A proline at the start of a helix marked the binding site on the target, an arsenate reductase family protein from a Myxococcales bacterium. The binder was a 112-residue nanobody, numbered sequentially rather than by an antibody scheme.

Target sequence: MITLYGIPNCGSVKKAKDWLKDKGIDFQEVNWKKRPITRSEMSRFVEVKGLDVILNRRGMTWRKLGLKDQNLSPGELLDQLLEHQGLMKRPVIDKGGALIVGYDADAYEDFF

Starting nanobody: EVQLVESGGGLVQAGGSLRLSCVASGITISTHLMAWYRQPPGNERDWVATIWGRGLYYADSVKGRFTVSRDNAKNTLYLQMNSLEPEDTATYYCWDWLNRIWGQGTLVTVSS

In silico complex, binder last:
């Protein structure tokens, strides 16, 4: 089972979906604006890949929330991720428990 | 059914040391974000330290003096507190971020 987590109208998500379709790889898509990432899912994503990989510190949501200077604990950052899932890098793709984050065609060739 | 039980608190003179323990049941602490918090008398609960995966994180006020660790075989979280100061006086709580579960707390009193 391959599951792609992300949002529509995101360039990296579109590229990832197009790559998978071009290779004939079936996947389930989760739009996290319609079905938010659960607490358990977020915990696992960060456990597997690390907070620095999952958290998008370059995005507009990070800047709008002013998180850079708040000295938040790891748990507080996870609470922010759950409340504002636009803070996540996208897509997150789960292949049988293994995760890949973002779009990178060369990495995808090795991962899939 | 998740339960966290802290112990090891007590009265200690300034400059002294204590080690707190938090025994967990109903979870496997090695896969969870686990944290220590403290609540000084009449004040809000403050973050102290977090352990998650290989990561160790500390509040600025305790860096260099406190060490968080765990023993996965005993499913137990530890907080080693050295160079204690009167402002470290608080009830110390163990926290499981995933389940939002607190322990009952253990009181640490640091006399001058």
């Amino acid at each position: 089972m391959i599951t792609l987590y992300g949002i529509p109208n995101c360039g990296s998500v579109k590229k990832a979906k197009d790559w998978l379709k071009d290779k004939g790889i079936d996947f389930q898509e989760v739009n996290w604006k319609k079905r938010p990432i659960t607490r358990s899912e977020m915990s696992r994503f960060v456990e597997v890949k690390g907070l620095d990989v999952i958290l998008n510190r370059r995005g507009m949501t990070w800047r709008k929330l002013g998180l850079k200077d708040q000295n938040l604990s790891p748990g507080e950052l996870l609470d922010q991720l759950l409340e504002h899932q636009g803070l996540m890098k996208r897509p997150v793709i789960d292949k049988g428990g293994a995760l890949i984050v973002g779009y990178d065609a060369d990495a995808y060739e090795d991962f899939f | 059914e998740v339960q966290l039980v802290e112990s090891g608190g007590g009265l200690v003179q300034a400059g002294g040391s204590l080690r707190l323990s938090c025994v967990a049941s109903g979870i496997t602490i090695s896969t969870h974000l686990m944290a220590w918090y403290r609540q000084p008398p009449g004040n809000e609960r403050d973050w102290v330290a977090t352990i998650w995966g290989r990561g160790l994180y500390y509040a600025d006020s305790v860096k260099g003096r406190f060490t968080v660790s765990r023993d996965n075989a005993k499913n137990t979280l530890y907080l080693q507190m050295n160079s204690l100061e009167p402002e470290d006086t608080a009830t110390y709580y163990c926290w499981d971020w995933l389940n939002r579960i607190w322990g009952q707390g253990t009181l640490v009193t640091v006399s001058s």

All structures and binding effects were computed, so they are presumably reasonable estimates but not measurements. Each mutant was made from, and compared with, the baseline, the best nanobody at that point.

## Mutant 1: position 50

Asparagine was put in place of Thr50, a CDR2 residue resting against target Pro74. The substitution was a predicted setback for binding. The mutant could not be placed reliably on the target, perhaps because a longer, more polar amide suited the proline ring poorly.

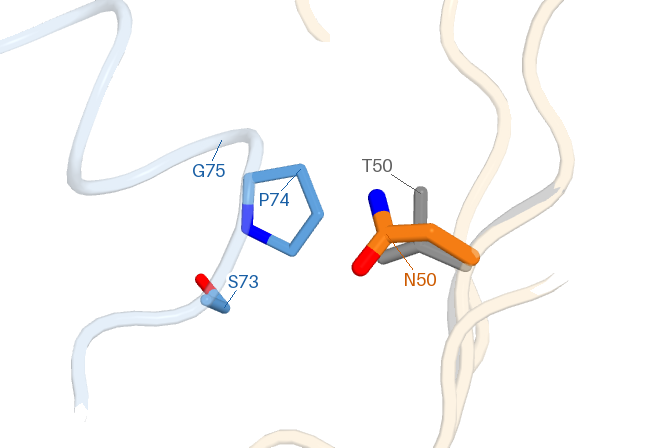
Asparagine (orange) in place of Thr50 (gray), with target Ser73, Pro74 and Gly75 (blue). Dashes in these pictures mark polar contacts in a single prediction; the discussion ignores those that don't recur across predictions.

## Mutant 2: position 57

Glutamate was put in place of Tyr57, another CDR2 contact of target Pro74. Binding was expected to strengthen, and this mutant became the baseline. Glu57 still met the proline, and binder Thr31 reached target Glu47. However, binder Trp52 lost target Glu47 and Leu78, and binder Arg100 lost its salt bridge to target Asp79. These contacts did not explain the gain.

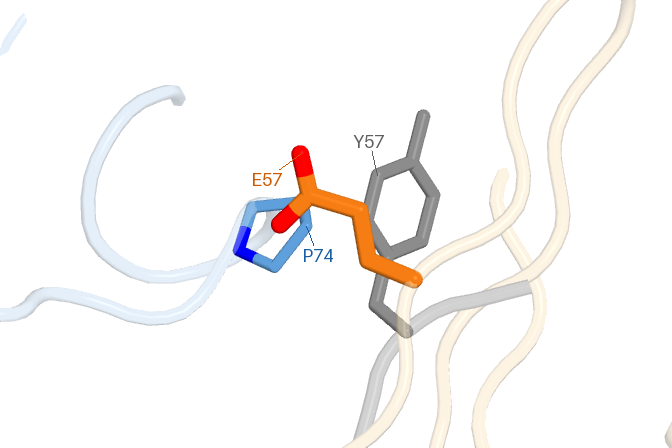
Glutamate in place of Tyr57, with target Pro74.

## Mutant 3: position 97

Phenylalanine was put in place of Trp97 in CDR3. In the starting complex, the tryptophan touched target Arg39, Ser43, Gly75, Leu78 and Leu82, with hydrogen bonds to Arg39, Gly75 and Asp79. The mutant looked like a far worse binder in the prediction. Its position was uncertain, possibly because phenylalanine offered less surface and no side-chain hydrogen-bond donor.

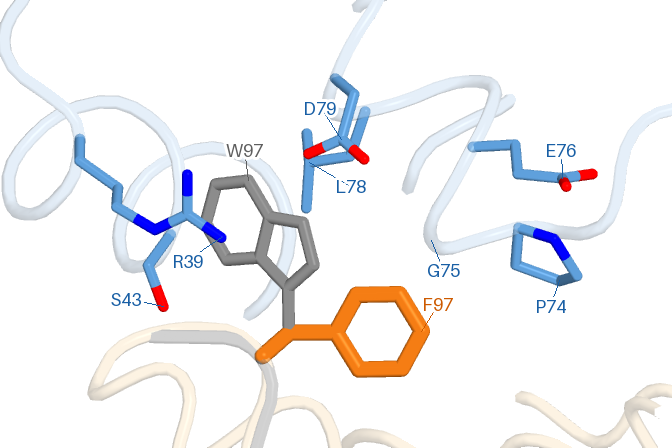
Phenylalanine in place of Trp97, laid onto the earlier pose, with target Arg39, Gly75, Leu78 and Asp79.

## Mutant 4: position 54

Glutamine was put in place of Arg54, which hydrogen-bonded from CDR2 to the backbone of target Lys49. The change was predicted to be neutral and was not kept. Gln54 made no lasting contact, suggesting that the bond had contributed little.

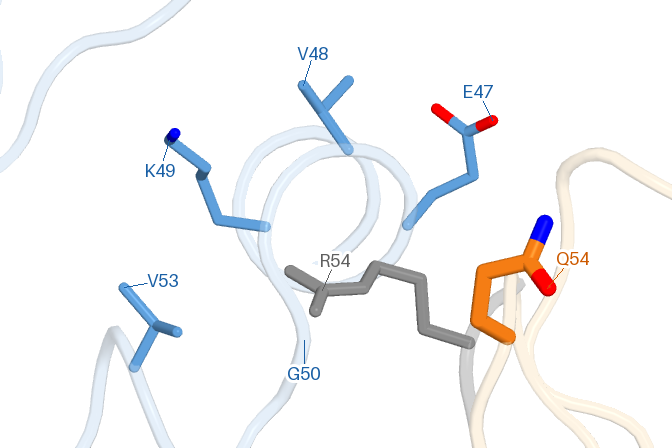
Glutamine in place of Arg54, with target Val48, Lys49 and Gly50.

## Mutant 5: positions 31 and 100

This mutant had tryptophan in place of Thr31 (CDR1) and tyrosine in place of Arg100 (CDR3). The threonine had touched target Glu47, and the arginine had lain against the like-charged target Arg39. Binding was expected to weaken greatly. Both new rings kept those partners, so the contacts gave no explanation, and neither substitution could be blamed alone.

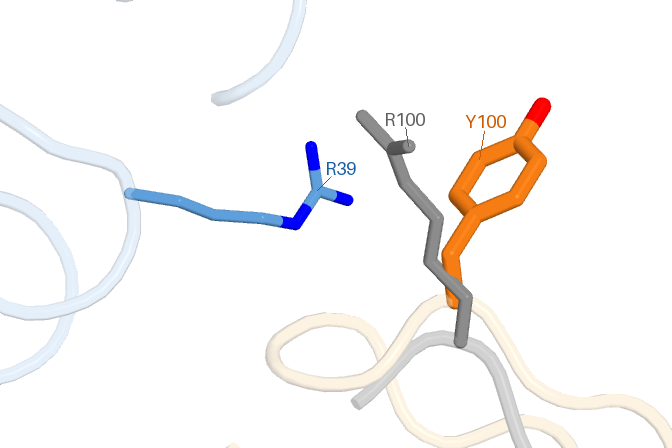
Tyrosine in place of Arg100, with target Arg39.

## Mutant 6: position 55

Phenylalanine was put in place of Gly55, a CDR2 residue with no consistent target contact. The modelled mutant looked like a far better binder and became the baseline. The ring lay against target Lys49 and Gly50, and binder Trp52 gained a hydrogen bond to the backbone of target Val46, while binder Thr31 left target Glu47. Glycine's lack of a side chain probably left a surface that the flat ring could cover.

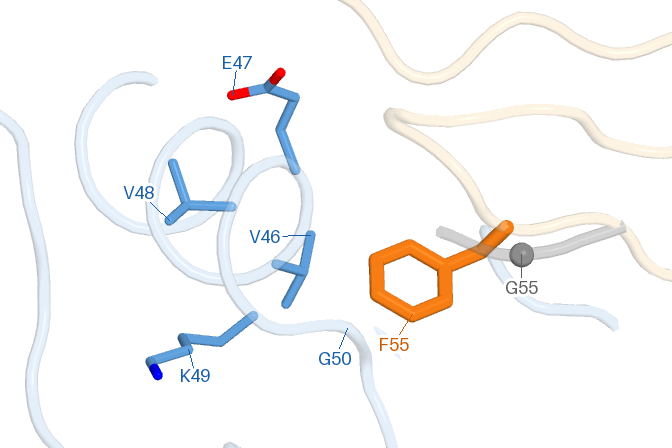
Phenylalanine in place of Gly55, with target Val48, Lys49 and Gly50.

## Mutant 7: position 53

Lysine was put in place of Gly53, which grazed target Glu47 from CDR2. This was a large predicted setback. Despite the opposite charge nearby, no dependable complex emerged. The loop may have needed glycine's small size or backbone freedom.

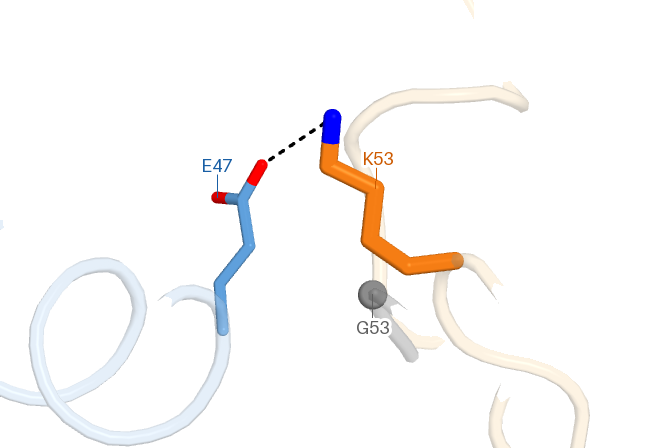
Lysine in place of Gly53, with target Glu47.

## Mutant 8: positions 33 and 57

This mutant had asparagine in place of Leu33 (CDR1) and tyrosine in place of Glu57. Both old residues had touched target Pro74. Binding was expected to strengthen, and the pair entered the baseline.

The nanobody shifted on the target. Asn33 only brushed target Pro74 and Gly75, whereas Tyr57 lay against target Leu51 and Pro74 and hydrogen-bonded to the Leu51 backbone. Three framework hydrogen bonds appeared: binder Tyr37 to target Ser73, and binder Asp46 and the Trp47 backbone to target Asn71. Binder Trp52 lost its target Val46 bond and Leu51 contact, and binder Trp97 lost its bond to target Arg39. The new bonds may have outweighed these losses, but this comparison could not separate the two substitutions.

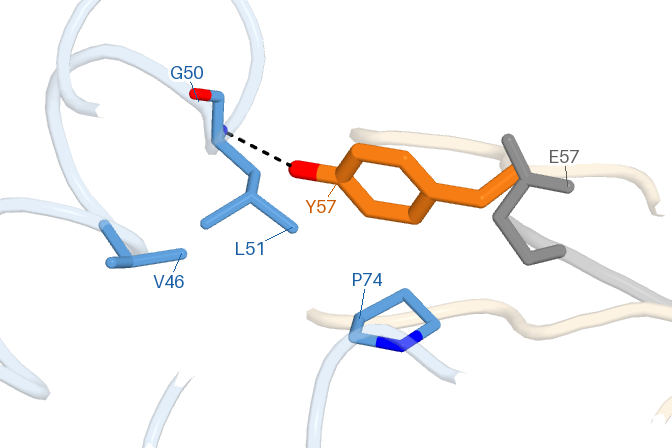
Tyrosine in place of Glu57, with target Leu51 and Pro74.

## Mutant 9: position 97

Glycine was put in place of Trp97, which now rested on target Gly75 and Glu76. The mutant looked like a worse binder in the prediction. Gly97 held no contact, and all three framework hydrogen bonds disappeared, suggesting that the large ring helped steady the whole pose.

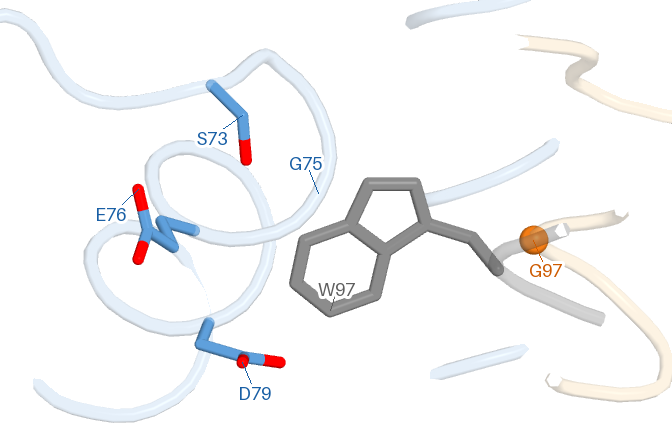
Glycine in place of Trp97, with target Gly75 and Glu76.

## Mutant 10: positions 52 and 97

This mutant had glutamine in place of Trp52 and threonine in place of Trp97. Trp52, in CDR2, had touched target Ser43, Val46, Glu47, Pro74 and Leu78 and hydrogen-bonded to Glu47, while Trp97 had covered target Gly75 and Glu76. The pair was a severe predicted setback. No reliable arrangement was found, plausibly because two broad rings were removed at once, though their shares were unknown.

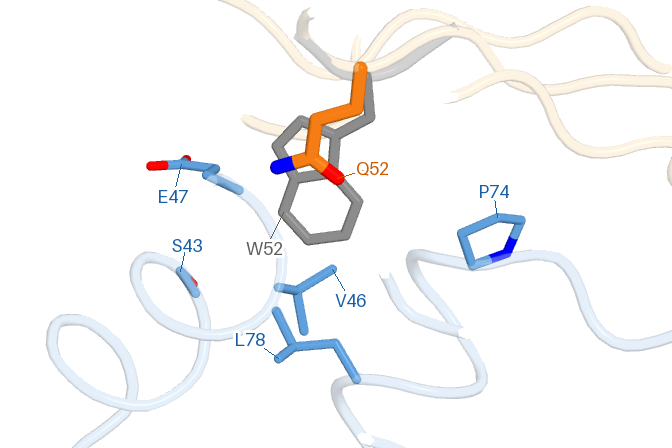
Glutamine in place of Trp52, laid onto the earlier pose, with target Val46, Glu47, Pro74 and Leu78.

## Mutant 11: position 50

Serine was put in place of Thr50, still against target Pro74. Binding was expected to weaken. Ser50 kept that contact, but binder Trp97 traded target Glu76 for Arg39, Leu78 and a hydrogen bond to the Gly75 backbone. Since asparagine also lacks it, threonine's methyl group may have provided the fit against the proline.

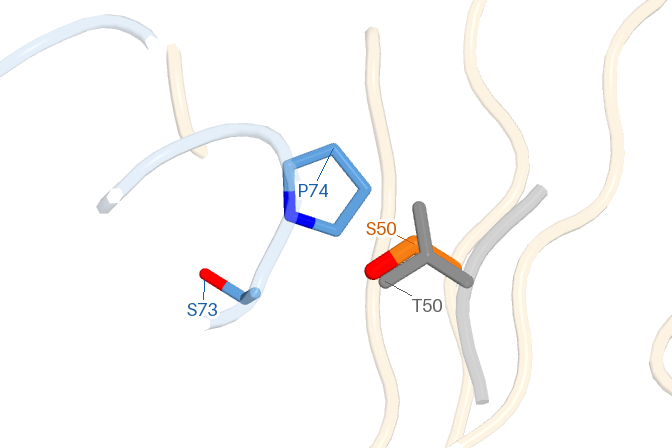
Serine in place of Thr50, with target Ser73 and Pro74.

## Mutant 12: position 57

Tryptophan was put in place of Tyr57, which touched target Leu51 and Pro74 and bonded to the Leu51 backbone. The modelled mutant looked like a much worse binder. Trp57 retained both neighbours but not the hydrogen bond, so an aromatic ring alone appeared insufficient in this pose.

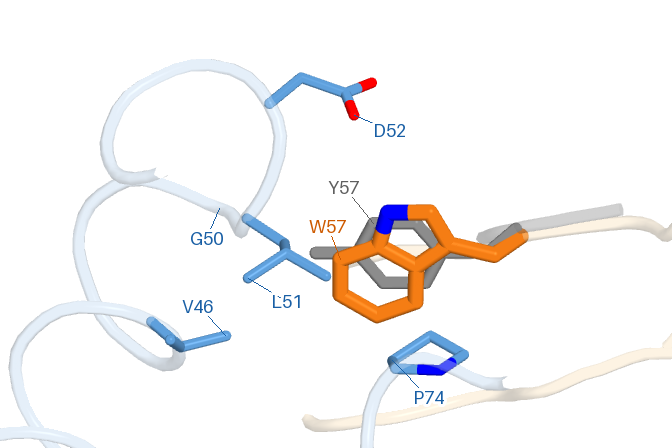
Tryptophan in place of Tyr57, with target Leu51 and Pro74.

## Mutant 13: position 57

Glutamine was put in place of Tyr57, the residue bridging target Leu51 and Pro74. This was a large predicted setback. The binding geometry became uncertain; an amide can form hydrogen bonds, but probably lacked tyrosine's reach and flat surface.

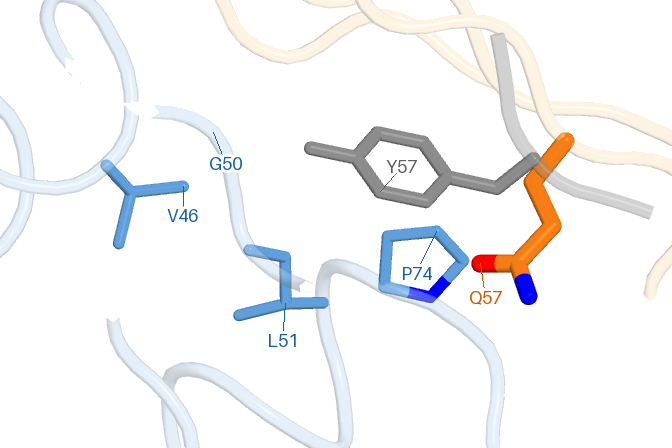
Glutamine in place of Tyr57, with target Gly50, Leu51 and Pro74.

## Mutant 14: position 52

Leucine was put in place of Trp52, which spanned target Ser43, Val46, Glu47, Pro74 and Leu78. Binding was expected to weaken sharply. Leu52 reached only Val46 and Glu47, without a hydrogen bond. The nanobody shifted and lost the three framework bonds, although binder Trp97 gained target Arg39, Ser43 and a Gly75 backbone bond. Leucine was apparently too small to bridge the two helices.

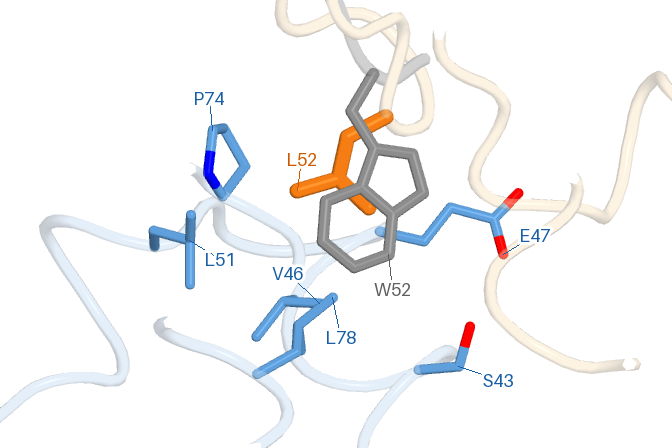
Leucine in place of Trp52, with target Val46, Glu47, Pro74 and Leu78.

## Mutant 15: position 57

Arginine was put in place of Tyr57, beside target Leu51 and Pro74. The mutant looked like a far worse binder in the prediction. It could not be positioned with confidence, perhaps because a flexible, charged chain was a poor partner for these nonpolar residues in this pose.

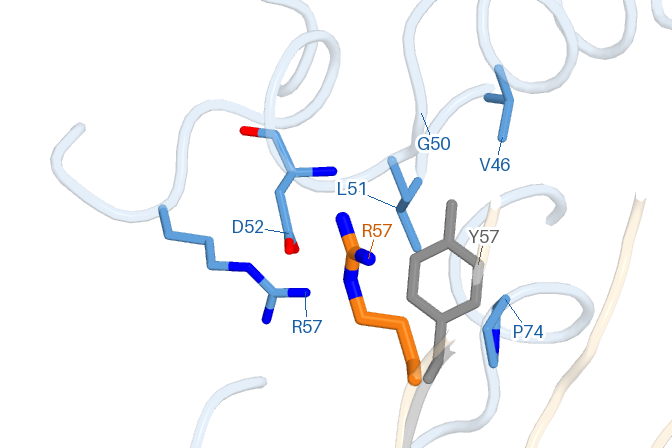
Arginine in place of Tyr57, laid onto the earlier pose, with target Leu51, Asp52, Arg57 and Pro74.

## Mutant 16: position 57

Glutamate was again put in place of Tyr57, which now bonded to the target Leu51 backbone as well as touching Pro74. This was a major predicted setback, with no dependable complex. The same substitution had been favored in mutant 2, before Phe55, Asn33 and the shift. Tyrosine's value thus seemed to depend on a pose that let it reach that backbone, to which glutamate's carboxylate could not donate a hydrogen bond.

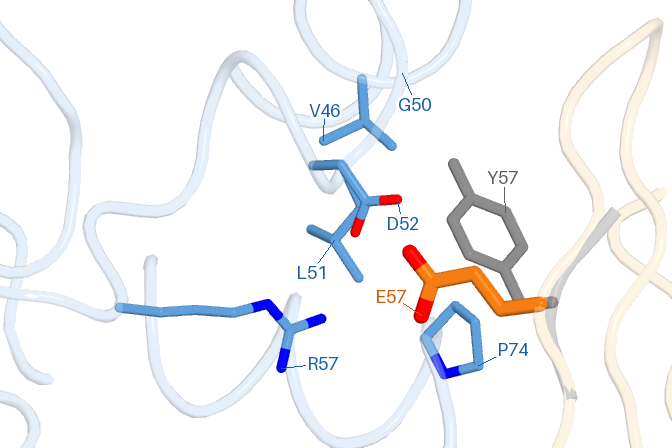
Glutamate in place of Tyr57, laid onto the earlier pose, with target Leu51, Asp52 and Pro74.

## Mutant 17: position 100

Lysine was put in place of Arg100, which sat near the positive charge of target Arg39. Binding was expected to persist essentially unchanged, and the baseline was retained. Lys100 had no stable contact, suggesting that the nearby like charge had cost little.

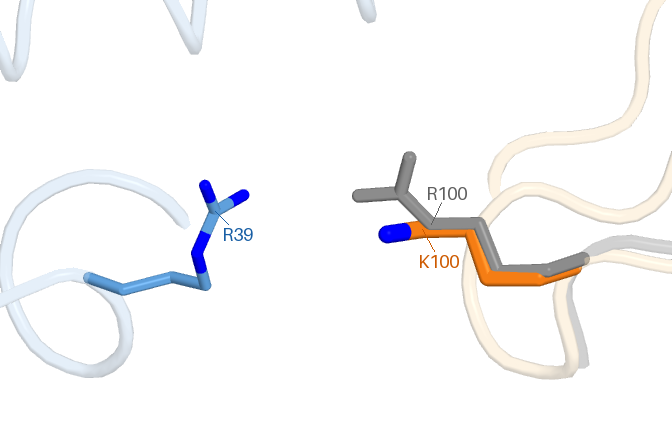
Lysine in place of Arg100, with target Arg39.

## Mutant 18: position 55

Glutamine was put in place of Phe55, which covered target Val48, Lys49 and Gly50. The modelled mutant looked like a much worse binder. Gln55 touched only Gly50, and binder Trp47 no longer rested against target Asn71. As with the original glycine, the missing ring probably left this surface poorly covered.

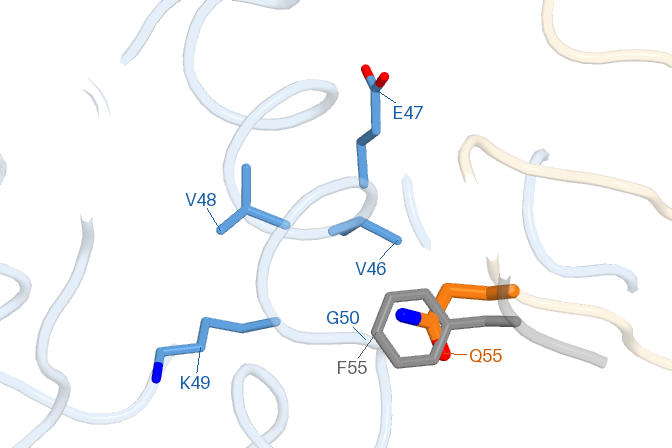
Glutamine in place of Phe55, with target Val48, Lys49 and Gly50.

## Mutant 19: position 57

Isoleucine was put in place of Tyr57, the partner of target Leu51 and Pro74. This was a large predicted setback, and the placement was unreliable. Nonpolar bulk was apparently not enough, and this pose seemed to require both ring and hydroxyl.

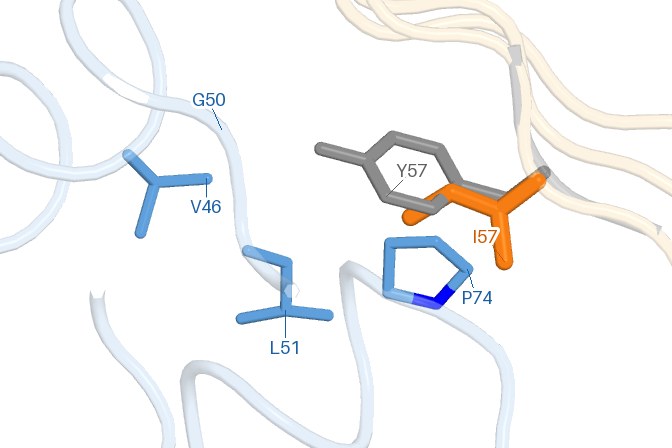
Isoleucine in place of Tyr57, laid onto the earlier pose, with target Leu51 and Pro74.

## Final design and target preferences

Mutant 8 was the best overall, with a confidently modelled interface and far better predicted binding than the start. It carried asparagine in place of Leu33 and phenylalanine in place of Gly55, with Tyr57 restored.

Final nanobody: EVQLVESGGGLVQAGGSLRLSCVASGITISTHNMAWYRQPPGNERDWVATIWGRFLYYADSVKGRFTVSRDNAKNTLYLQMNSLEPEDTATYYCWDWLNRIWGQGTLVTVSS

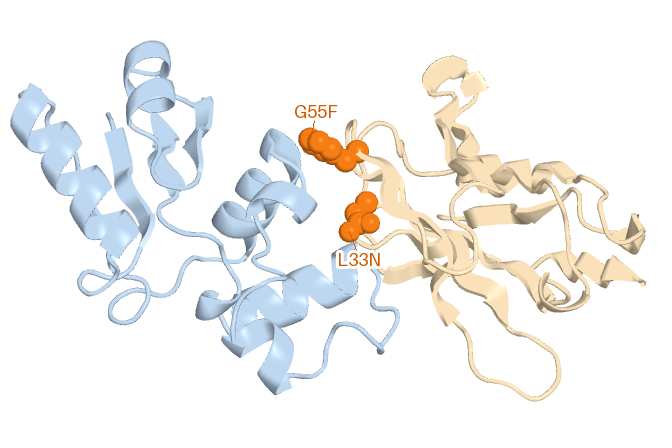
The final complex, with the target pale blue, the binder pale orange and side chains that differ from the start as orange spheres.

The predictions favored surrounding target Pro74 with binder Trp47, Thr50, Trp52 and Tyr57. Position 50 preferred small, branched threonine, and position 52 a tryptophan broad enough to span two helices. In the final pose, position 57 needed tyrosine's ring and its bond to the target Leu51 backbone. Phe55 covered target Val48 to Gly50, and Trp97 covered target Gly75 and Glu76. Framework hydrogen bonds to target Asn71 and Ser73 accompanied this pose, although the residues forming them were never varied, and Asn33 was never tested alone.

Glutamine at binder position 54 and lysine at 100 were tolerated. The predictions argued against shrinking the rings at 52, 55 or 97, replacing Tyr57 in the final pose, putting lysine at 53, or combining bulky aromatics at 31 and 100.